Substitutions in a minibinder against a RelE/ParE family toxin

The target is a type II toxin-antitoxin system RelE/ParE family toxin from Pseudomonadota.

Target sequence: MGTKPEVTRRLLVSESAEEDLRSISRYIATESDRATADAIRTGIISHCRRLADLPGTLGTERAELSPGLRSTPHKNYVMYFRYSGDRVEIVNVLDAHRDVAAHFSPQDDNG

Starting binder, 72 residues: SKAKLKRLQAKFDKEFRKVNGPDAKPMPFLDLIKDVEKGGNNPKYREYFDKLFDPDDEEFYLDLLEEYYFGQ

Co-folded model of the target and the binder:
Amino acid sequence: MGTKPEVTRRLLVSESAEEDLRSISRYIATESDRATADAIRTGIISHCRRLADLPGTLGTERAELSPGLRSTPHKNYVMYFRYSGDRVEIVNVLDAHRDVAAHFSPQDDNG
Amino acid sequence: SKAKLKRLQAKFDKEFRKVNGPDAKPMPFLDLIKDVEKGGNNPKYREYFDKLFDPDDEEFYLDLLEEYYFGQ
Repeated sequence: MGTKPEVTRRLLVSESAEEDLRSISRYIATESDRATADAIRTGIISHCRRLADLPGTLGTERAELSPGLRSTPHKNYVMYFRYSGDRVEIVNVLDAHRDVAAHFSPQDDNG
Repeated sequence: SKAKLKRLQAKFDKEFRKVNGPDAKPMPFLDLIKDVEKGGNNPKYREYFDKLFDPDDEEFYLDLLEEYYFGQ
């Protein structure tokens, strides 16, 4: 409901997305350095917050991956998210080069 | 303000041509704003957005939206 949270939506980061962010941070800190890892994590979170603060429905529809799913790129990563009422929920943050179809595949609906 | 919108349109035009080619004809920035306000579902603008699937270009687009709405 809340079609008038006016301009701003609340940002929610799922447990799965938080784990993705931790893994990304560890990987980058190992492959580059901590400052780079921190900048990338900060940039990802800032990008997600911008989605929550702007009106309308942003990003690219990805219903073929999962119902209601949308995506938005940031650097080498893609954030997968849903609008839910007055909220934006980040579902996953995956490497842009990853085979996302396998991750969200209807075959994977078997769980 | 009109000056702000003029600056935003100029920035949008420059990036639009960078992505779509020097001969591309940019659309009015305000038309994109109207689409965003209606839920961002216009397939015409979706297609352009998908062609701008450079992560830095999406950040540029978000910057323009924020400047428009929040006056930065």

All structures and outcomes here were computed, and none was tested in the lab.

1. Phe53Tyr added a hydroxyl to a binder loop residue that rested against the target's Pro73. Predicted binding was improved, so this mutant replaced the starting design as the parent, the sequence on which further substitutions were made. Tyr53 had no consistent contact with the target, which left the gain unexplained.

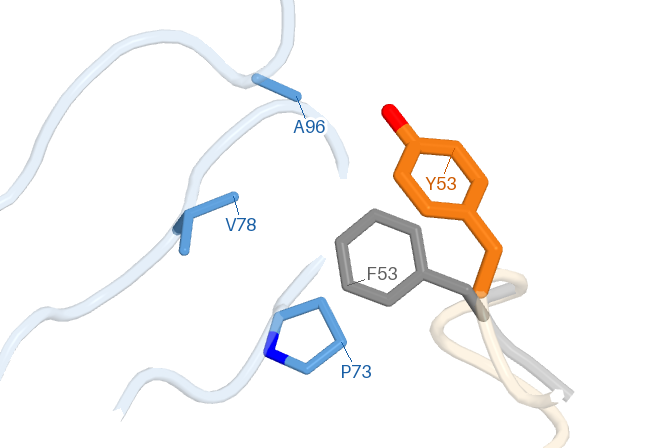
Phe53Tyr near the target's Pro73, Val78 and Ala96, with the old side chain gray, the new one orange and target residues blue. In every panel, a dashed line is a polar contact in that particular model; some don't hold up in repeat predictions, and the text doesn't count them.

2. Asp57Met/Glu58Tyr changed neighbors in the binder's fourth helix. Asp57 had no lasting target contact, while Glu58 hydrogen-bonded to the target's Thr72 and lay against its Pro73. Computed binding went up, and both substitutions were carried forward. Tyr58 nestled against the target's His47, Thr72 and Pro73 and hydrogen-bonded to the backbone of its Gly59, while Met57 stayed clear. An aromatic ring with a polar tip plausibly suited this partly nonpolar patch, though its effect was never separated from that of Met57.

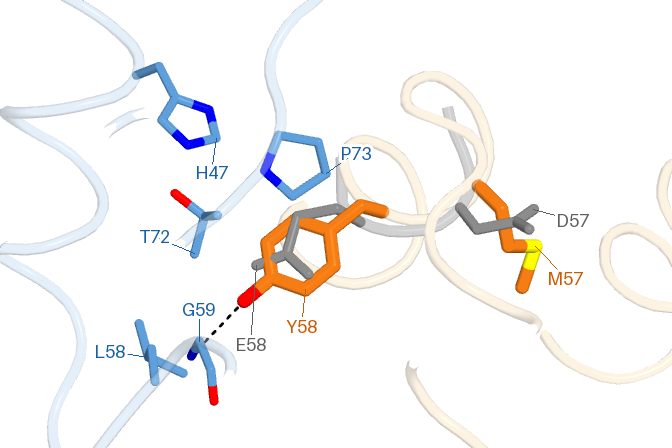
Asp57Met/Glu58Tyr with the target's His47, Leu58, Gly59, Thr72 and Pro73.

3. Leu65Gly removed a fourth-helix side chain that leaned on the target's Leu54. Predicted binding was sharply reduced, and the parent was kept. The mutant could not be placed reliably on the target. Glycine probably cost both a hydrophobic contact and some helix stability, since it has no side chain and makes the backbone more flexible.

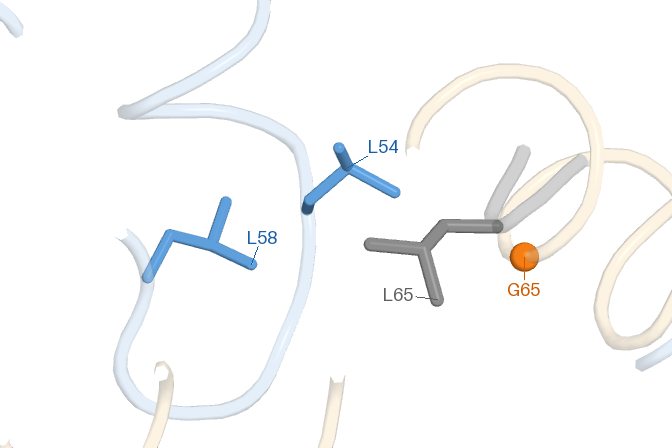
Leu65Gly overlaid on the parent's pose, beside the target's Leu54 and Leu58.

4. Asp63Leu replaced an acid in the same helix that formed a salt bridge with the target's Arg50. Computed binding fell steeply, so Asp63 stayed. Leu63 only grazed the arginine, and the binder's Leu62 lost its contact there too. A new contact between the binder's Phe70 and the target's Asp53 evidently did not compensate. The likely lesson was that Arg50 needed a charged partner here, which leucine could not supply.

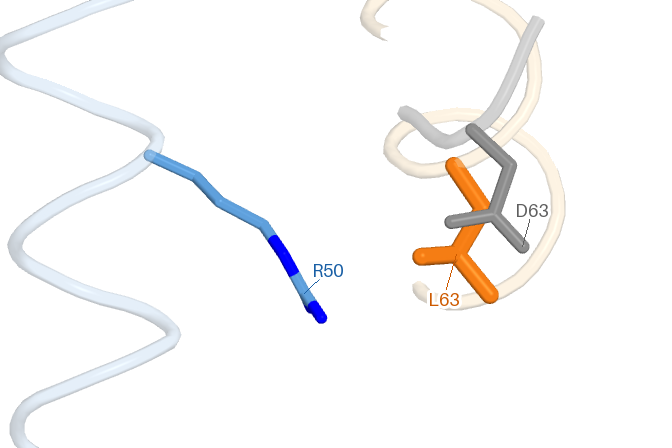
Asp63Leu next to the target's Arg50.

5. Phe49Leu/Tyr69Ala replaced two aromatic binder residues: Phe49, in the third helix, brushed the target's Thr60, and Tyr69, in the fourth, lay against its Pro55. The result was a large drop in predicted binding, and the pair was discarded. No dependable binding position emerged. Losing the ring against proline may have mattered, but so might a change in the binder's own packing around position 49.

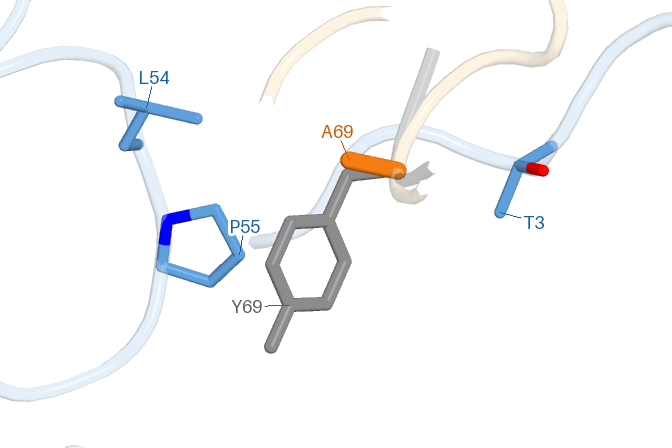
Tyr69Ala overlaid on the parent's pose, with the target's Thr3, Leu54 and Pro55.

6. In Arg46Leu/Tyr68Arg, the binder's original Arg46 lightly touched the target's Thr60 and Glu61, and its Tyr68 made a backbone hydrogen bond with the target's Thr3. Computed binding went far down, and neither substitution was kept. The placement of the binder became uncertain. Removing a positive charge near an acidic target loop could have contributed, as could trading a ring for a charge at position 68.

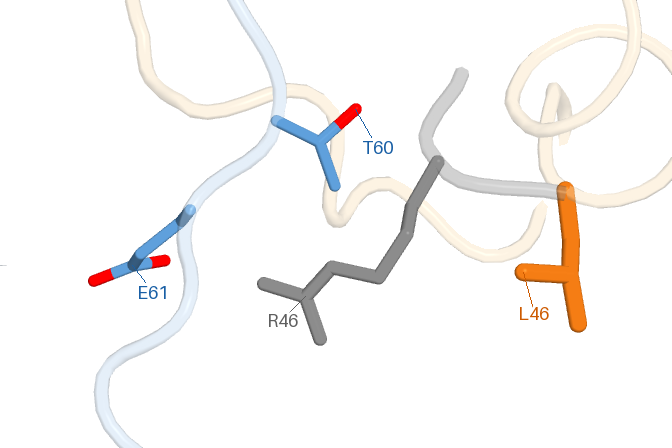
Arg46Leu overlaid on the parent's pose, near the target's Thr60 and Glu61.

7. Gly40Pro/Glu66Phe altered a binder loop and the fourth helix. Gly40 made a backbone hydrogen bond with the target's Arg70, while Glu66 formed a salt bridge with the target's Arg50 and touched its Leu54. Predicted binding was greatly reduced, leaving the parent in place. There was no trustworthy complex to inspect. Proline restricts the backbone and phenylalanine cannot form a salt bridge, so either could have been responsible.

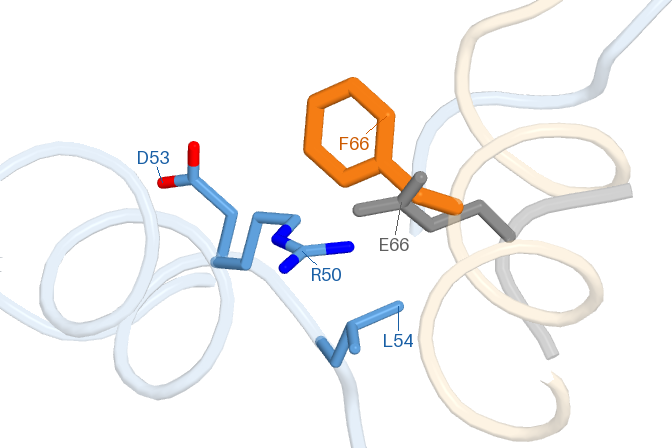
Glu66Phe with the target's Arg50, Asp53 and Leu54.

8. Glu66Pro changed that same binder glutamate, the partner of the target's Arg50 and Leu54, on its own. Computed binding dropped a long way, and the mutant was set aside. It found no well-defined position on the target. Besides removing the charge, proline lacks the backbone NH that a helix uses for hydrogen bonding, so it probably distorted this part of the interface.

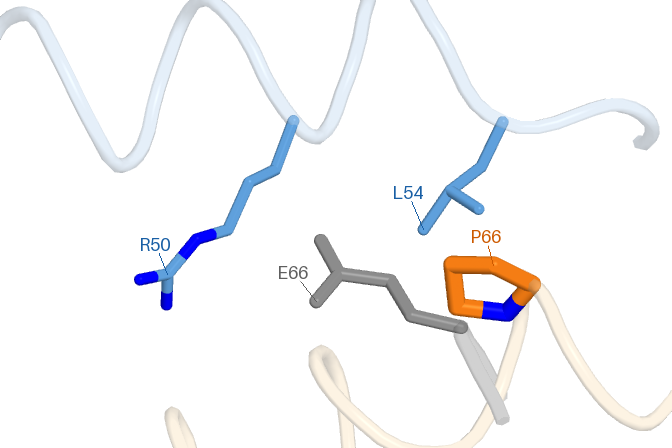
Glu66Pro beside the target's Arg50 and Leu54.

9. Val36Glu/Glu59Asp involved the binder's second and fourth helices. Val36 touched the target's Gly56 and Leu58 and shared a backbone-to-backbone hydrogen bond with its Thr57. Glu59 hydrogen-bonded to the target's His47 and His74 and formed a salt bridge with its Arg50. Predicted binding was improved, making this the new parent. Glu36 kept the Thr57 bond and the Leu58 contact, the shorter Asp59 retained only the His74 bond, and the binder's Tyr58 lost its bond to the target's Gly59. These losses did not explain the gain, and neither substitution could be credited alone.

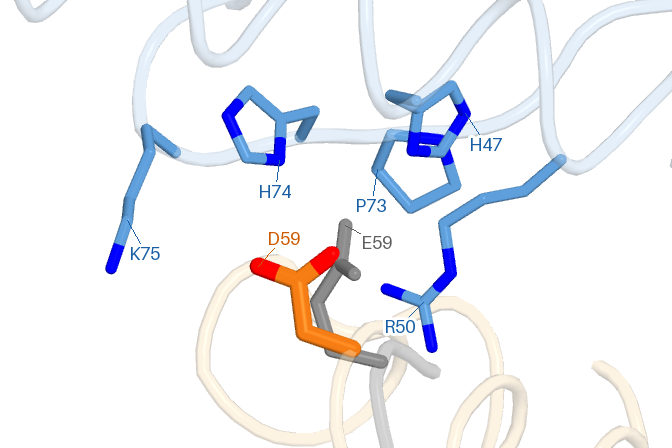
Glu59Asp among the target's His47, Arg50, Pro73, His74 and Lys75.

10. Lys44Ser shortened a third-helix binder residue that made no regular contact with the target. Predicted binding was essentially unchanged, and Lys44 was retained. Ser44 was also out of reach, which probably explained the indifference. Contacts appeared elsewhere, including the bond from the binder's Tyr58 to the target's Gly59, but brought no clear benefit.

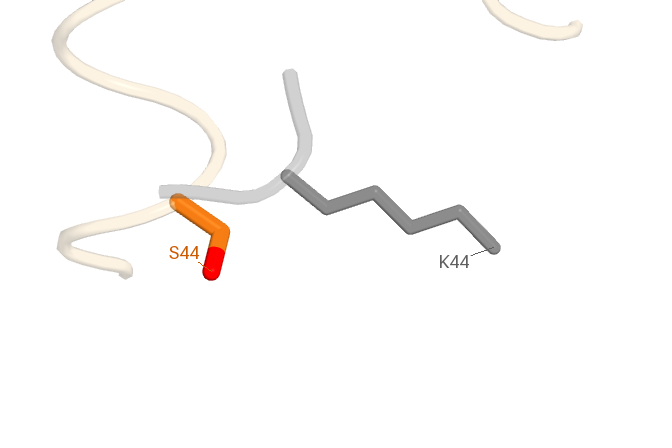
Lys44Ser, with no target residue near enough to be drawn.

11. Glu36Leu/Leu62Asp swapped an acid for a leucine at one binder position and did the reverse at another. Glu36 contacted the target's Thr57 and Leu58, and Leu62 lay along its Arg50. Computed binding went down heavily, so the parent stood. The complex could not be modelled with confidence. An acid beside arginine might look attractive, but Leu62 may have been covering the arginine's nonpolar stem, where a short, charged side chain would fit poorly. Leu36 could also have contributed.

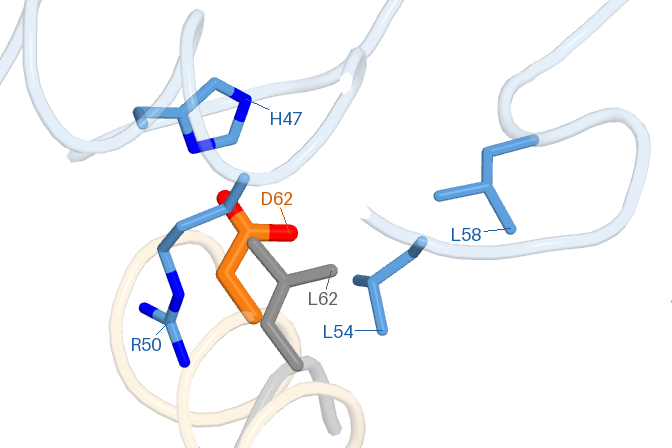
Leu62Asp overlaid on the parent's pose, with the target's His47, Arg50, Leu54 and Leu58.

12. Tyr69Phe/Gln72Asp modified the binder's C-terminal end, where Tyr69 rested on the target's Pro55 and Gln72 skimmed its Met1 and Gly2. Predicted binding was reduced, and the pair was not adopted. Phe69 preserved the proline contact, Asp72 had no stable partner, and the binder's Glu36 lost its backbone bond to the target's Thr57. Whether the missing hydroxyl or the added charge was to blame remained unclear.

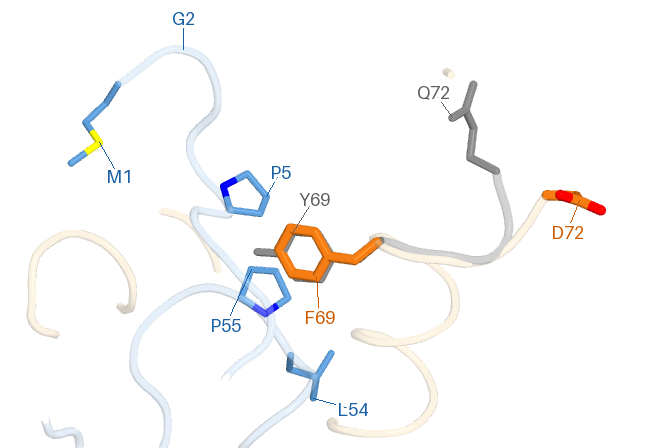
Tyr69Phe/Gln72Asp with the target's Met1, Gly2, Pro5, Leu54 and Pro55.

13. Tyr53Phe reversed the first substitution. By now the binder's Tyr53 touched the target's Gly59, Thr60 and Pro73 and hydrogen-bonded to the Gly59 backbone. Computed binding went up, and this mutant became the parent. Phe53 had no persistent target contact, but the binder's Glu36, Gly40 and Arg46 gained contacts with the target's Thr57, Arg70 and Thr60, respectively. Dropping the hydroxyl may have let those regions settle more closely. Since the opposite swap had helped earlier, the preference apparently depended on the surrounding sequence.

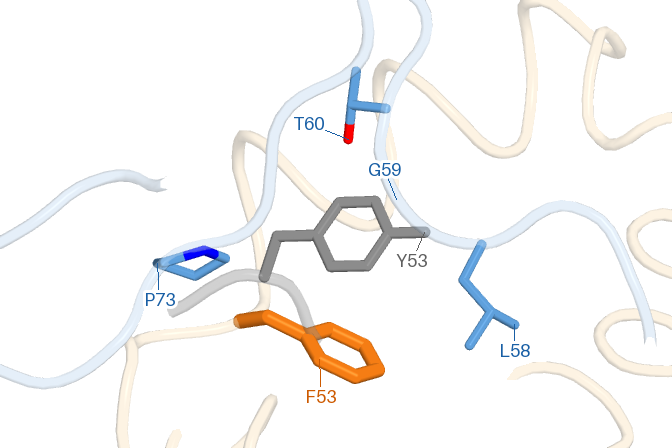
Tyr53Phe near the target's Leu58, Gly59, Thr60 and Pro73.

14. Arg46Asp/Glu66Phe changed two binder charges. Arg46 touched the target's Thr60 and formed a salt bridge with its Glu64, while sitting near its like-charged Arg62. Glu66 still engaged the target's Arg50 and Leu54. Predicted binding declined, and the parent was unchanged. Asp46 kept the Thr60 contact but faced the target's negative Glu61, while Phe66 spread over the target's Arg50, Asp53 and Leu54. Both salt bridges were gone, a plausible cost.

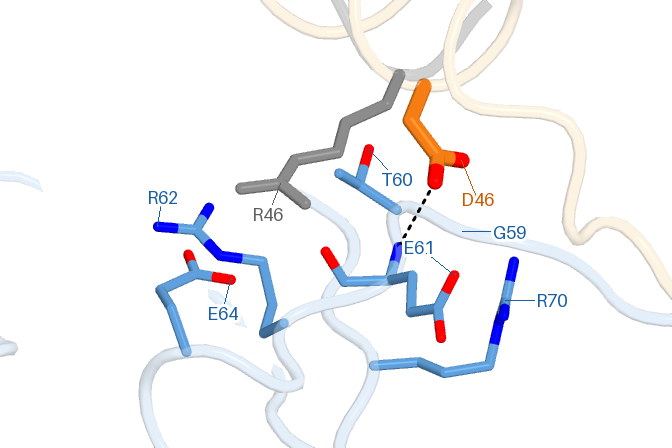
Arg46Asp with the target's Gly59, Thr60, Glu61, Arg62, Glu64 and Arg70.

15. Gly40Asp/Arg46Phe replaced the binder glycine that bonded through its backbone to the target's Arg70, and the arginine that met the target's Thr60 and Glu64. Computed binding went down markedly, and both were rejected. The binder shifted, leaving Asp40 just grazing the target's Glu61 and Phe46 without a steady partner. The binder's Glu36 lost its Thr57 bond and Leu58 contact on the target, and the salt bridge from the binder's Asp50 to the target's Arg62 broke. The substitutions seemed to have unseated this whole side of the interface.

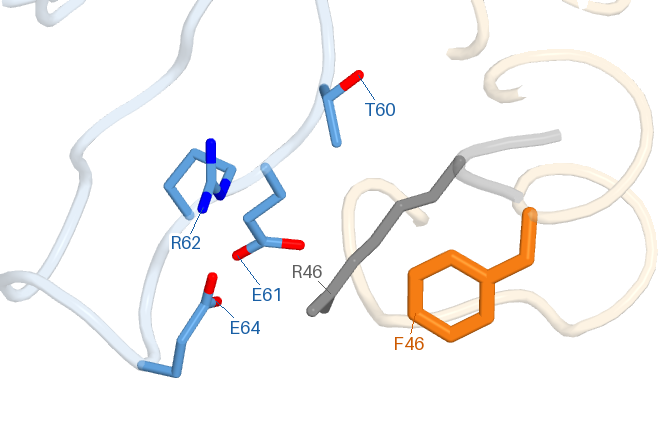
Arg46Phe beside the target's Thr60, Glu61, Arg62 and Glu64.

16. Glu66Phe was next made alone, replacing the binder acid that paired with the target's Arg50 and touched its Leu54. Predicted binding was strongly reduced, so Glu66 remained. The ring again covered the target's Arg50, Asp53 and Leu54, and the binder's Asp50 lost its salt bridge to the target's Arg62. Together with Glu66Pro, this suggested that the negative charge was worth more than extra packing. The drop exceeded that of mutant 14, so Arg46Asp apparently softened it and could not be assumed harmful in itself.

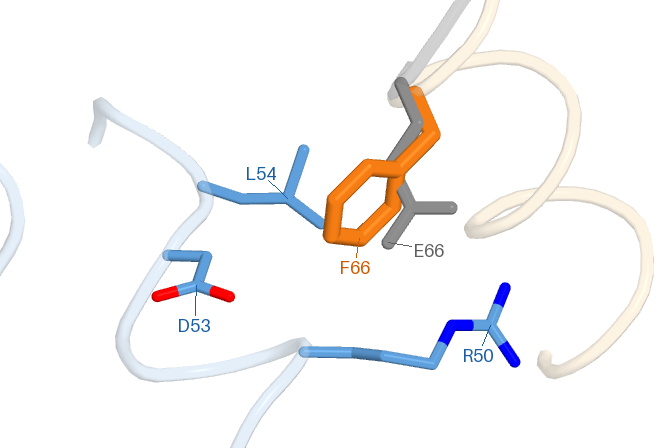
Glu66Phe against the target's Arg50, Asp53 and Leu54.

17. Glu37Arg/Gly39Ile changed the binder's second helix and the following loop. Glu37 had marginal contact with the target's Gly56, as did Gly39 with its Thr57 and Arg70. Computed binding fell substantially, and the parent was retained. Arg37 formed a salt bridge with the target's Glu61, and Ile39 found no steady partner. The binder had moved, breaking the backbone bonds from its Glu36 and Gly40 to the target's Thr57 and Arg70. The new charge pair may have come at the expense of the loop's fit, or isoleucine may have been too bulky.

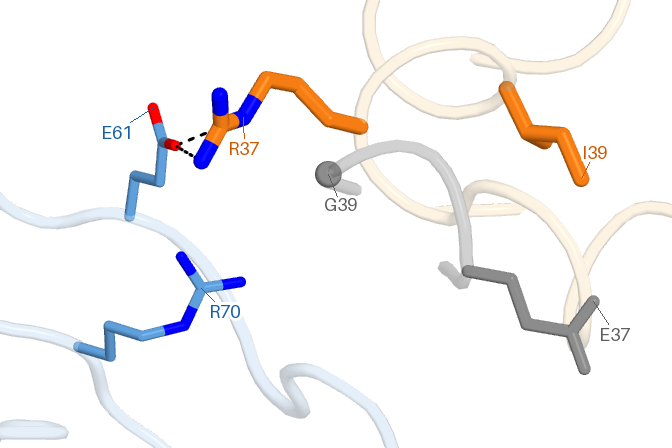
Glu37Arg/Gly39Ile near the target's Glu61 and Arg70, with the parent binder overlaid on the new pose.

18. Glu36Asp/Asp50Gln shortened one binder acid and neutralized another. Glu36 lay against the target's Thr57 and Leu58, with a backbone bond to the former, and Asp50 formed a salt bridge with the target's Arg62. Predicted binding was reduced, and neither was carried forward. Asp36 kept the backbone bond and Leu58 contact but no longer packed against Thr57, while Gln50 touched the target's Thr60 instead of pairing with Arg62. Either loss could have accounted for the decline.

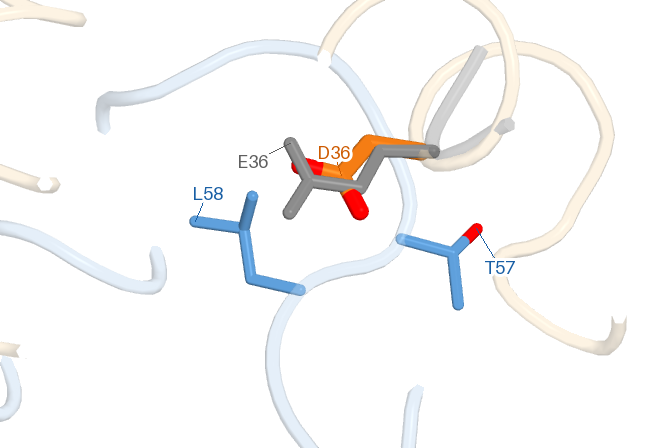
Glu36Asp with the target's Thr57 and Leu58.

The best design overall was mutant 13, which differed from the start by Val36Glu/Asp57Met/Glu58Tyr/Glu59Asp. Its predicted binding was much improved, and its interface was modelled with confidence.

Final binder: SKAKLKRLQAKFDKEFRKVNGPDAKPMPFLDLIKDEEKGGNNPKYREYFDKLFDPDMYDFYLDLLEEYYFGQ

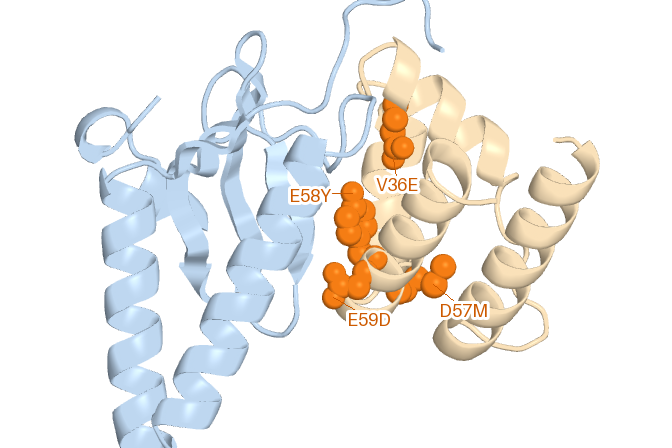
The final complex, with the target pale blue, the binder pale orange and side chains that differ from the start shown as orange spheres.

The predictions favor a binder whose fourth helix surrounds the target's Arg50 with acids at positions 63 and 66 and sets a leucine at 65 against the target's Leu54. Single substitutions support these three choices. With less direct evidence, they also favor Leu62 along the target's Arg50, Tyr69 on its Pro55, Tyr58 against its His47, Thr72 and Pro73, and Asp59 bonding to its His47 and His74. The binder's Pro55 and Asp56, never varied, meet the target's Pro73 to Lys75 stretch.

On the other side of the interface, the predictions favor keeping the backbone bonds from the binder's Glu36 and Gly40 to the target's Thr57 and Arg70, and the salt bridges from its Arg46 and Asp50 to the target's Glu64 and Arg62. That evidence comes mostly from paired substitutions. Position 44 tolerates serine, and position 53 prefers phenylalanine in the final context. The changes to avoid are hydrophobic replacements for the acids at 63 and 66, glycine or proline in the fourth helix and, more tentatively, larger residues in place of the binder's Gly39 and Gly40.